Student: Which surface of the target does this binder cover?

Tutor: A stretch of strands and neighbouring loops on a DUF3124 domain-containing protein from Bradyrhizobium. The binder, a 78-residue minibinder, lays its second and third helices across it. All the structures and binding effects we discuss come from prediction, not measurement.

Student: The target sequence is: MTAVPSEGLTASGAFYVPVYSSVSMSQGKLRADFSVTLSVHNASETRPLVLKRIAYFDTSGKMVENYLKSPVALKPFATVEVSIATTDTRGGTGANFVVDWAASGEIAEPAVEALMVGSVGAGHYAFISQGRPIRLTGKN

The starting binder is: SAYERMLAGYRAFLREPPGLSDEQRSLARAIFEAQSEVIEQLRQMARNTRSPQDRRDLEALAEEIARIKQQALDRLVQ

The two are predicted to dock like this:
């Protein structure tokens, strides 16, 4: 991490990332259980990326946790990750992250994705959820 | 199926979006596109497995994901 600029953050955006943690199917006879690794990548070779919020919401849309206590800055090409353990079922079936970012000028769009690893029934699988840009109320 | 309902909702969203704000529209698009990509990954894995049980399990997961998130999309579209 590097120092967070206090002013001059003229570019900003947000990402929505659906994630899947604990899914019950067939009236409880089939389960899927995943760990979740969210990664946020600064894709700029030159400009620090400020992360303002990494918020985790459960299936009902209730915020479970904000993983940033204060804004942080990522150096060019640096990555930060947030992990949800398989035993952490707070998100339920269809949780999501919202990631808010800013920068002191025009910056390559961050790469944001989540990796799910775990079981569906007896099988083991991994798959990716790509983050999508969204416009938040009050951000424009 | 839940997946077929989700696809119908997306087609309706593309043709006649409800009176949504730009922010609501961007969120609905993000939800639909991100979930569709995940569902397609799971369906592809189901097509590629040699295990009939694994195929059924993966298809069930894809269907459940579609069902859960259709409620959020329904709140944004009429």
């Amino acid at each position: 991490m590097t120092a967070v600029p206090s002013e001059g953050l003229t570019a900003s955006g947000a990402f929505y990332v659906p994630v899947y943690s604990s899914v019950s199917m067939s009236q409880g006879k089939l389960r899927a259980d995943f760990s979740v690794t969210l990664s946020v990548h600064n894709a700029s070779e030159t400009r620090p990326l400020v992360l303002k919020r990494i918020a985790y919401f459960d299936t009902s849309g209730k915020m479970v946790e904000n993983y940033l206590k204060s804004p942080v800055a990522l150096k060019p090409f640096a990555t930060v990750e947030v992990s949800i353990a398989t035993t952490d079922t707070r998100g339920g079936t269809g949780a999501n992250f919202v990631v808010d970012w800013a920068a002191s000028g025009e910056i390559a769009e961050p790469a944001v994705e989540a990796l799910m690893v775990g079981s569906v029934g007896a099988g083991h699988y991994a798959f990716i959820s790509q983050g999508r840009p969204i416009r938040l109320t009050g951000k424009n | 199926s839940a997946y077929e309902r989700m696809l119908a909702g997306y087609r309706a969203f593309l043709r006649e979006p409800p009176g949504l704000s730009d922010e609501q529209r961007s969120l609905a698009r993000a939800i639909f596109e991100a979930q569709s990509e995940v569902i397609e990954q799971l369906r592809q894995m189901a097509r590629n497995t040699r295990s009939p049980q694994d195929r059924r399990d993966l298809e069930a997961l894809a269907e459940e994901i579609a069902r859960i998130k259709q409620q959020a999309l329904d709140r944004l579209v009429q």

Take Leu27→Gln/Ile68→Lys. Binder Leu27 rests on target Tyr16 and Ile134, and Ile68 on target Thr93. Is the variant or the starting design predicted to bind more tightly?

Tutor: The starting design, by far. Lys68 still meets Thr93, but Gln27 keeps only Ile134. Uncovering the Tyr16 ring may be costly, though either replacement could be responsible.

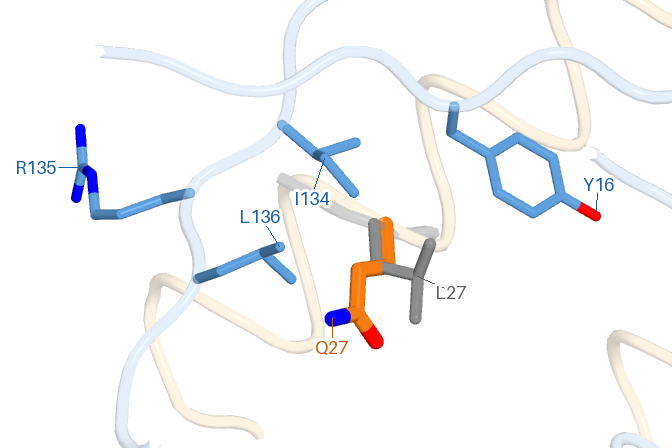
Leu27→Gln beside target Tyr16 and Ile134, with the old side chain gray, the new one orange and target residues blue. Throughout, dashed lines are the polar contacts of just the one model drawn; only those that persist from model to model count as bonds in the text.

Student: Binder Glu23 lies against target Arg135. Is Glu23→Leu likely to gain or lose affinity?

Tutor: It is predicted to lose a great deal. Leu23 only grazes Arg135 and Thr137, and binder Leu27 slips off target Tyr16. This polar edge probably suits a long, polar side chain better.

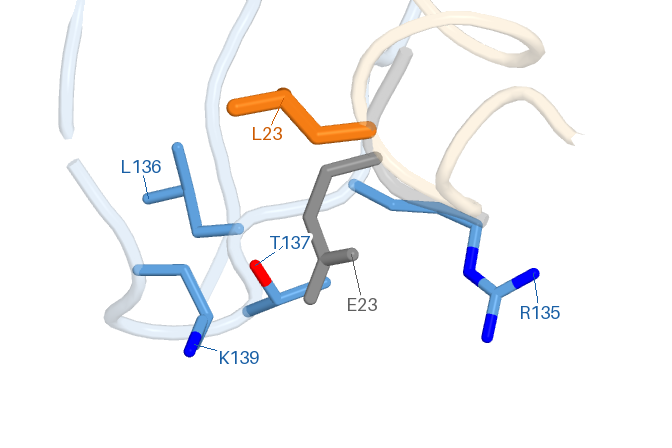
Glu23→Leu near target Arg135, Leu136 and Thr137.

Student: Binder Asp22 forms a salt bridge with target Arg135, and Gln35 touches target Pro18. Would dropping Asp22→Glu/Gln35→Phe from the panel mean missing a better binder?

Tutor: Yes, it is predicted to bind better and becomes the working design. Glu22 touches Arg135 without the salt bridge, while Phe35 spreads over target Tyr16, Pro18 and Tyr20. An aromatic ring among those rings is a plausible explanation, but neither replacement is tested alone.

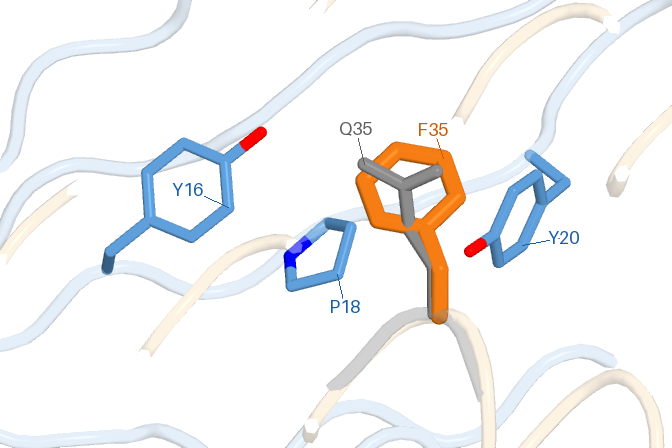
Gln35→Phe with target Tyr16, Pro18 and Tyr20.

Student: Binder Leu61 sits against target Val23, Met25 and Phe34. Which should bind more tightly, Leu61→Asn or the working design?

Tutor: The working design, by a wide predicted margin. The variant finds no reliable placement on the target. A shorter, polar amide probably cannot fill that hydrophobic patch or satisfy its hydrogen bonds there.

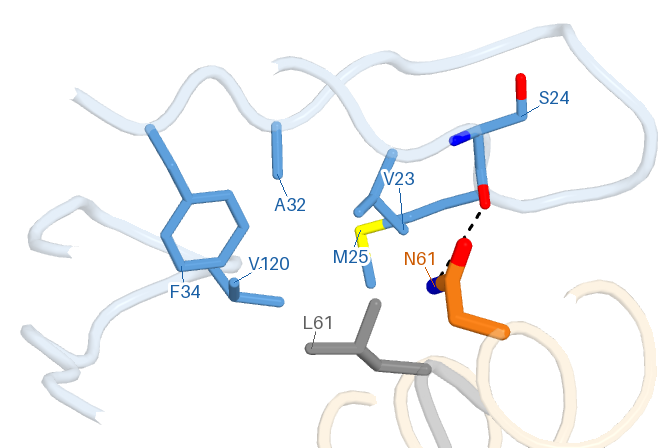
Leu61→Asn among target Val23, Met25, Phe34 and Val120.

Student: Binder Ala30 nestles against target Tyr16 and Arg132. Does Ala30→Arg gain or lose affinity?

Tutor: A large loss is expected, and the modelled complex becomes uncertain. Arginine likely needs more room than the methyl group occupies, and it brings positive charge close to Arg132.

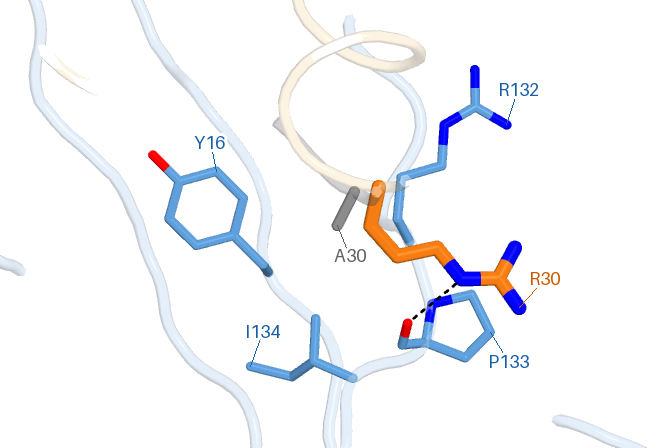
Ala30→Arg beside target Tyr16, Arg132 and Ile134.

Student: Binder Glu23 now contacts target Arg135, Leu136 and Thr137, while Asp54 packs against and hydrogen-bonds to target Tyr125. If I skip Glu23→Lys/Asp54→Gln, do I miss a better binder?

Tutor: No, predicted binding is about the same, so the working design stays. Lys23 keeps Leu136 and Thr137, and Gln54 merely brushes target Gly123 and Tyr125. Neither negative charge seems essential, unless the effects offset each other.

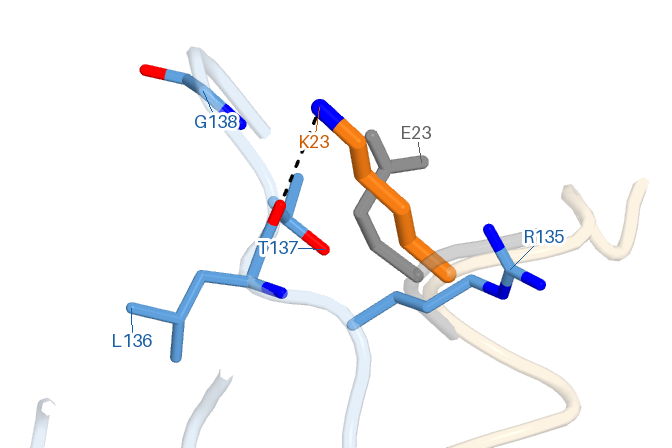
Glu23→Lys alongside target Arg135, Leu136 and Thr137.

Student: Consider Asp54→Gln/Asp57→Gly. Binder Asp54 holds target Tyr125, and Asp57 touches target Leu30 and Val120. How does this compare with the working design?

Tutor: It is predicted to bind far less tightly. The binder shifts, Gln54 makes a backbone hydrogen bond with Tyr125, and Gly57 hardly reaches Val120. Since Gln54 is tolerated in the previous pair, suspicion falls on glycine, which removes packing and can loosen a helix. Its effect is not isolated, though.

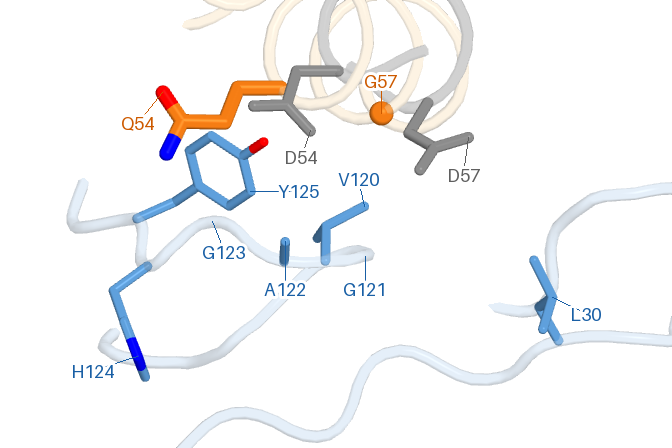
Asp54→Gln/Asp57→Gly near target Leu30, Val120 and Tyr125.

Student: What about Asp54→Lys alone, at that same binder contact with target Tyr125? Gain or loss?

Tutor: A steep predicted loss, with no dependable binding arrangement. Aspartate and glutamine can accept a hydrogen bond through their side chains, whereas lysine cannot. That, or its length and positive charge, may be the difficulty.

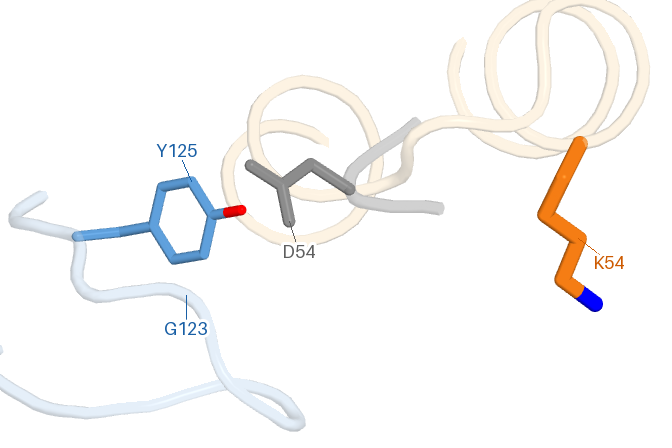
Asp54→Lys, overlaid on the earlier design's pose, near target Gly123 and Tyr125.

Student: Binder Leu27 leans on target Tyr16. I'm tempted to leave out Leu27→Pro. Would I miss an improvement?

Tutor: No, predicted binding falls sharply. Pro27 just skims target Ile134, and binder Ser26 loses its contact with that residue. Proline probably distorts the helix, and like glutamine here, it leaves Tyr16 without the leucine's cover.

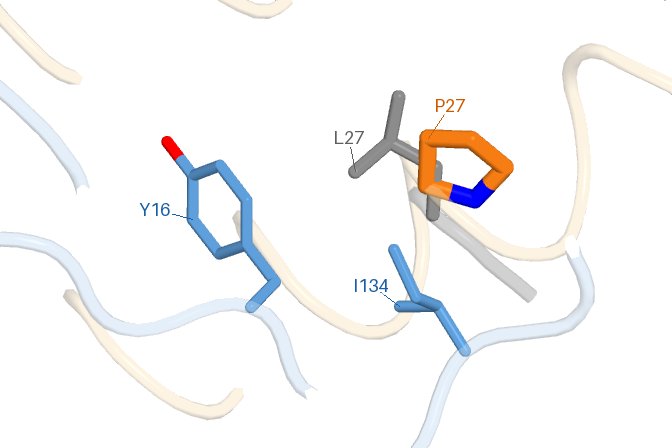
Leu27→Pro beside target Tyr16 and Ile134.

Student: Binder Ser26 touches target Ile134 and hydrogen-bonds to the backbone of target Arg135. Which is favored, Ser26→Lys or the working design?

Tutor: The predictions strongly favor the working design. Lys26 has only glancing contact with those residues, and the hydrogen bond disappears. New contacts elsewhere, including binder Arg75 with the backbone of target Thr59, do not compensate. A small hydroxyl seems suited to approaching the target backbone this closely.

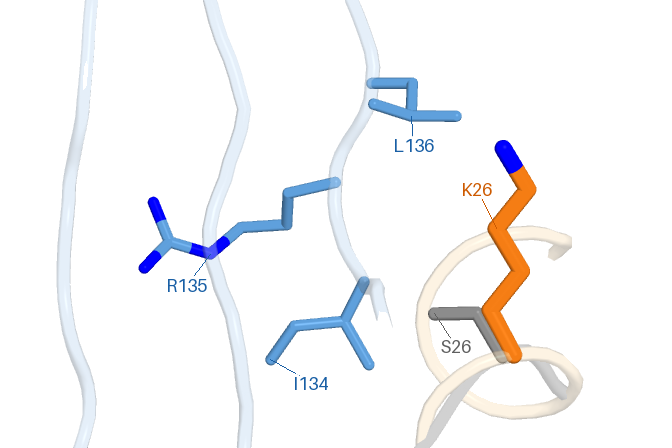
Ser26→Lys near target Ile134, Arg135 and Leu136.

Student: Binder Glu23 runs along target Arg135, Leu136 and Thr137, and Ala30 meets target Tyr16 and Arg132. Would Glu23→Arg/Ala30→Gly raise or lower affinity?

Tutor: Lower it, in the prediction. Arg23 retains only Leu136, and Gly30 scarcely meets its neighbours. Lysine's earlier tolerance at binder position 23 hints that losing alanine's methyl matters, but the blame could be shared.

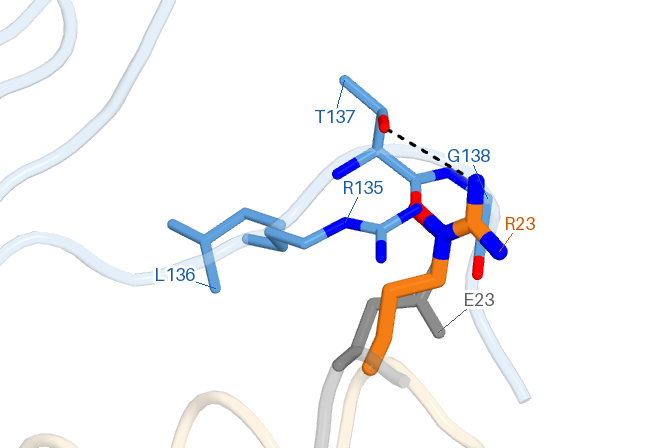
Glu23→Arg beside target Arg135, Leu136 and Thr137.

Student: With binder Ser26 bonded to the target's Arg135 backbone and Ile31 against target Tyr16, would dropping Ser26→Asp/Ile31→Trp cost me a better binder?

Tutor: No, it is expected to bind far worse, and no convincing complex emerges. Aspartate cannot donate a hydrogen bond as serine's hydroxyl does, and tryptophan may crowd Tyr16. Either could be enough.

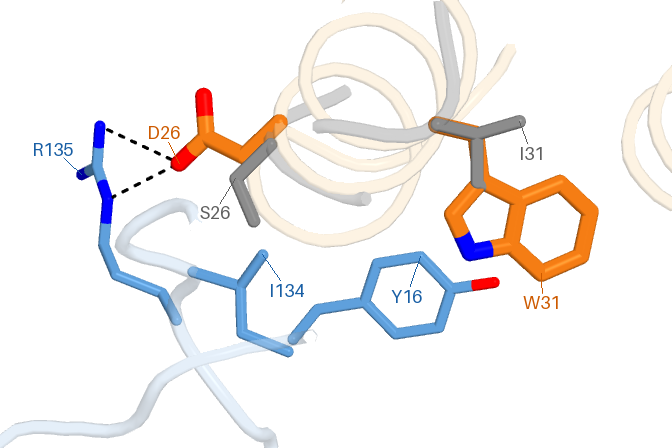
Ser26→Asp/Ile31→Trp with target Tyr16, Ile134 and Arg135.

Student: Binder Ala34 sits on target Pro18, and Leu58 on target Tyr125. Does Ala34→Asp/Leu58→Trp or the working design bind more tightly?

Tutor: The working design is far ahead in the prediction, and the variant's position is unresolved. Burying a charge against proline could hurt, as could forcing a bulky ring against Tyr125. This pair cannot separate the two.

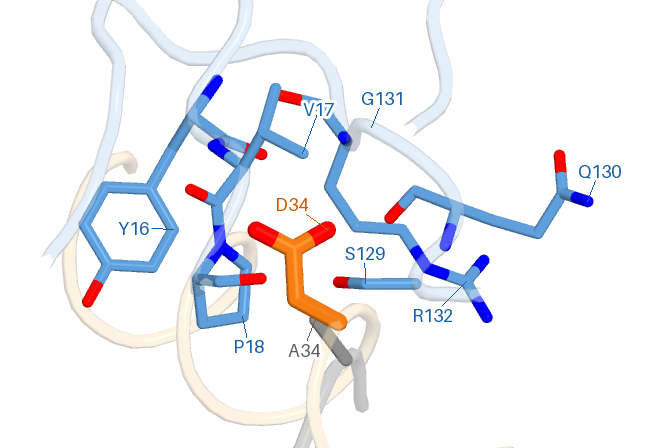
Ala34→Asp, overlaid on the earlier design's pose, near target Pro18, Gln130 and Arg132.

Student: Binder Ile31 contacts target Tyr16, and Ile65 contacts target Tyr20. What happens to affinity with Ile31→Ser/Ile65→Val?

Tutor: It is predicted to drop heavily, again without a trustworthy placement. Both replacements remove hydrophobic bulk beside a tyrosine. Serine is the more drastic change, but its share of the loss is unknown.

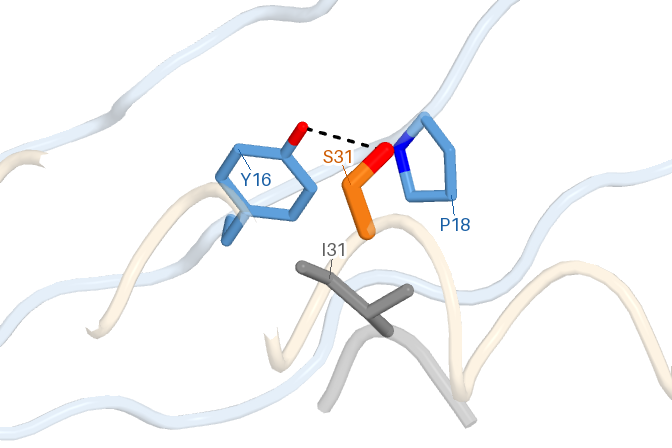
Ile31→Ser beside target Tyr16 and Pro18.

Student: Binder Ala72 has no consistent contact with the target. I'm tempted to drop Ala72→Lys. Would I miss a better binder?

Tutor: Yes, predicted binding improves, and this becomes the working design. Lys72 hydrogen-bonds to the backbones of target Thr59 and Gly94 and lies against Gly94. Its long side chain probably bridges a gap that alanine cannot, offering an amino group to loop carbonyls. Binder Asp54 also gains hydrogen bonds to the backbones of target Ala122 and Gly123, though some packing elsewhere is lost.

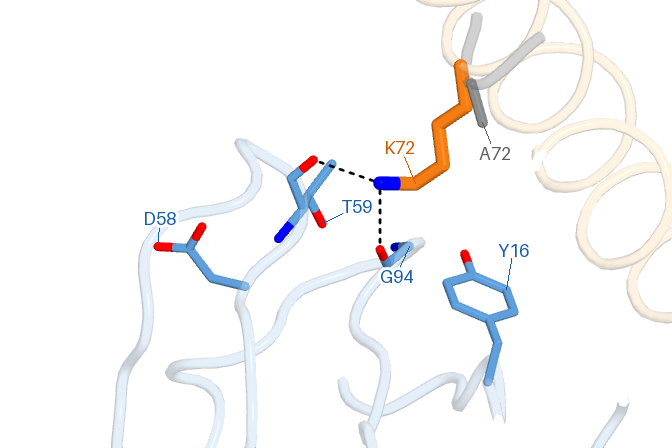
Ala72→Lys near target Asp58, Thr59 and Gly94.

Student: Back to binder Ala34 on target Pro18. Which binds more tightly, Ala34→Gly or the new working design?

Tutor: They look equivalent in the prediction, so the working design stays. Gly34 makes only faint contact with target Pro18, Tyr20 and Arg132, while binder Phe35 picks up target Gly94 and Ile68 picks up target Thr59. Those adjustments may make up for the missing methyl.

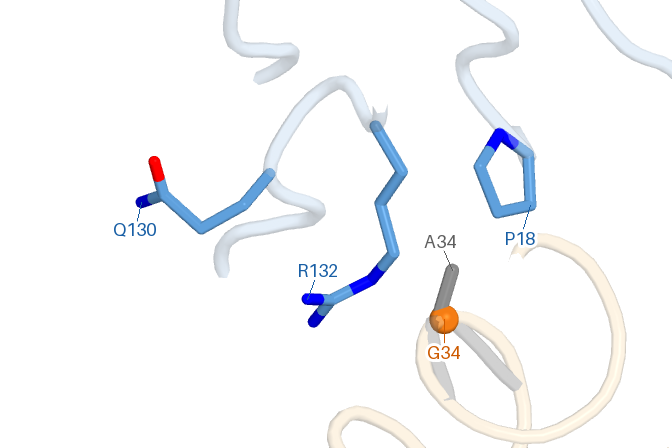
Ala34→Gly beside target Pro18, Gln130 and Arg132.

Student: Binder Asp54 now hydrogen-bonds to target Tyr125 and the backbones of Ala122 and Gly123. Is Asp54→Glu likely to gain or lose affinity?

Tutor: Neither; predicted affinity holds, and we keep aspartate. Glu54 rests against Tyr125 without those bonds, while binder Asp57 regains target Leu30 and Glu64 regains target Met25. That particular hydrogen-bond network therefore seems dispensable, and the contacts do not fully explain why lysine fares so differently.

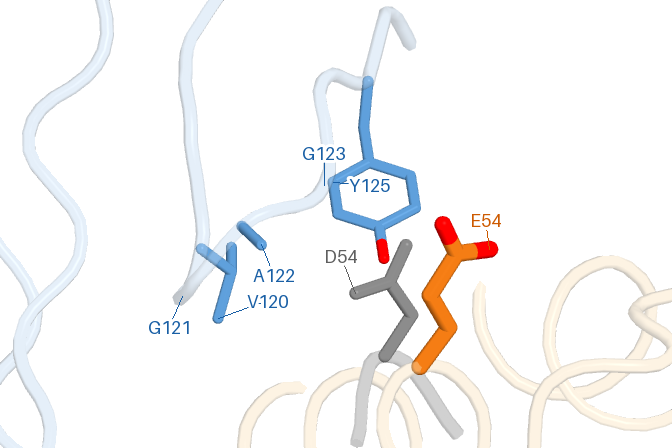
Asp54→Glu near target Ala122, Gly123 and Tyr125.

Student: Binder Ser26 meets target Ile134 and the Arg135 backbone, and Ala60 touches target Met25. Would omitting Ser26→Pro/Ala60→Val mean missing a better binder?

Tutor: No, binding is predicted to decline. Val60 keeps Met25, but Pro26 loses the hydrogen bond, and binder Glu22 and Glu23 both let go of Arg135. This points toward proline disturbing that end of the interface, although valine may contribute.

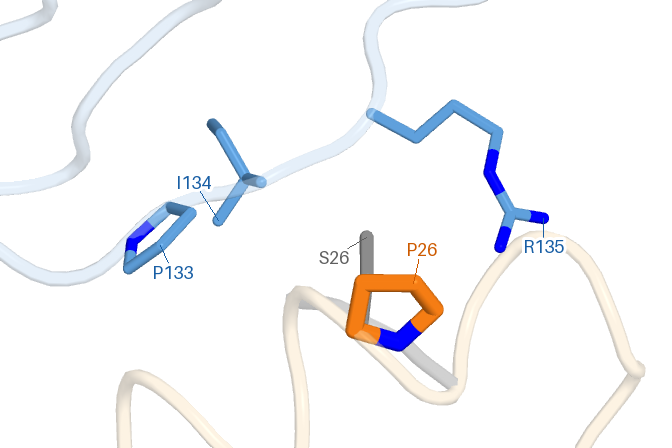
Ser26→Pro beside target Pro133, Ile134 and Arg135.

Student: Binder Val38 fits against target Tyr20, Phe127 and Ser129. How does Val38→Asp compare with the working design?

Tutor: Predicted binding is about equal, so valine stays. Asp38 gives up Phe127 but hydrogen-bonds to Tyr20 and Ser129, while binder Asp54 loses several of its contacts. The two target hydroxyls may offset the cost of placing a charge here.

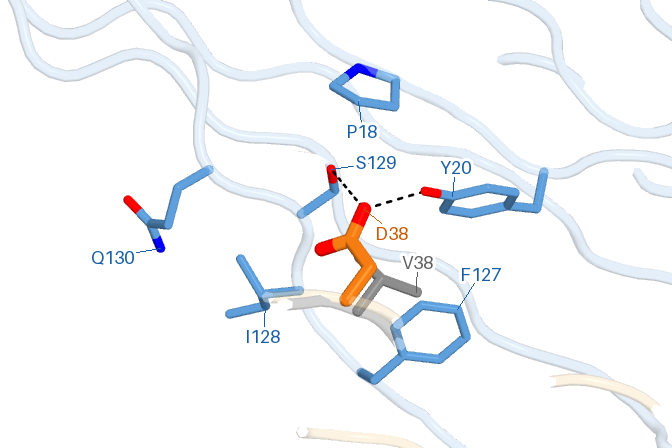
Val38→Asp among target Tyr20, Phe127 and Ser129.

Student: Which design comes out best overall?

Tutor: The one carrying Asp22→Glu/Gln35→Phe/Ala72→Lys. It is predicted to bind far better than the starting design, with a confidently modelled interface. Its sequence is: SAYERMLAGYRAFLREPPGLSEEQRSLARAIFEAFSEVIEQLRQMARNTRSPQDRRDLEALAEEIARIKQQKLDRLVQ

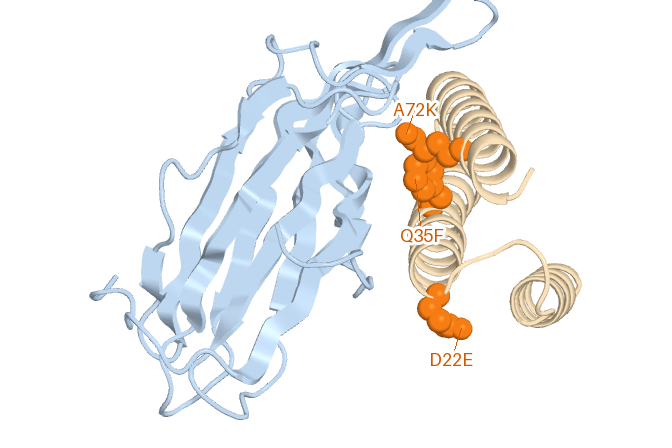
The final complex, with the target pale blue, the binder pale orange and side chains that differ from the start as orange spheres.

Student: So what does this target want from a binder?

Tutor: The predictions favor hydrophobic cover on two patches. Binder Leu61 fills the one formed by target Val23, Met25 and Phe34. Binder Leu27, Ile31, Phe35 and Ile65 cover target Tyr16, Pro18 and Tyr20, although most of that evidence comes from paired replacements, and Phe35 arrives together with Glu22.

They also favor small residues where the binder comes close, namely alanine at position 30 and alanine or glycine at 34. Hydrogen bonds to the target backbone appear valuable, from a short Ser26 to target Arg135 and from a long Lys72 to target Thr59 and Gly94.

Other binder positions offer latitude. Position 38 takes valine or aspartate, and 54 takes aspartate or glutamate, with glutamine there tolerated alongside lysine at 23. The predictions advise against lysine at 26 or 54, arginine at 30, leucine at 23, asparagine at 61 and proline within the second helix, and suggest caution with glycine at 30 or 57 and tryptophan at 31 or 58.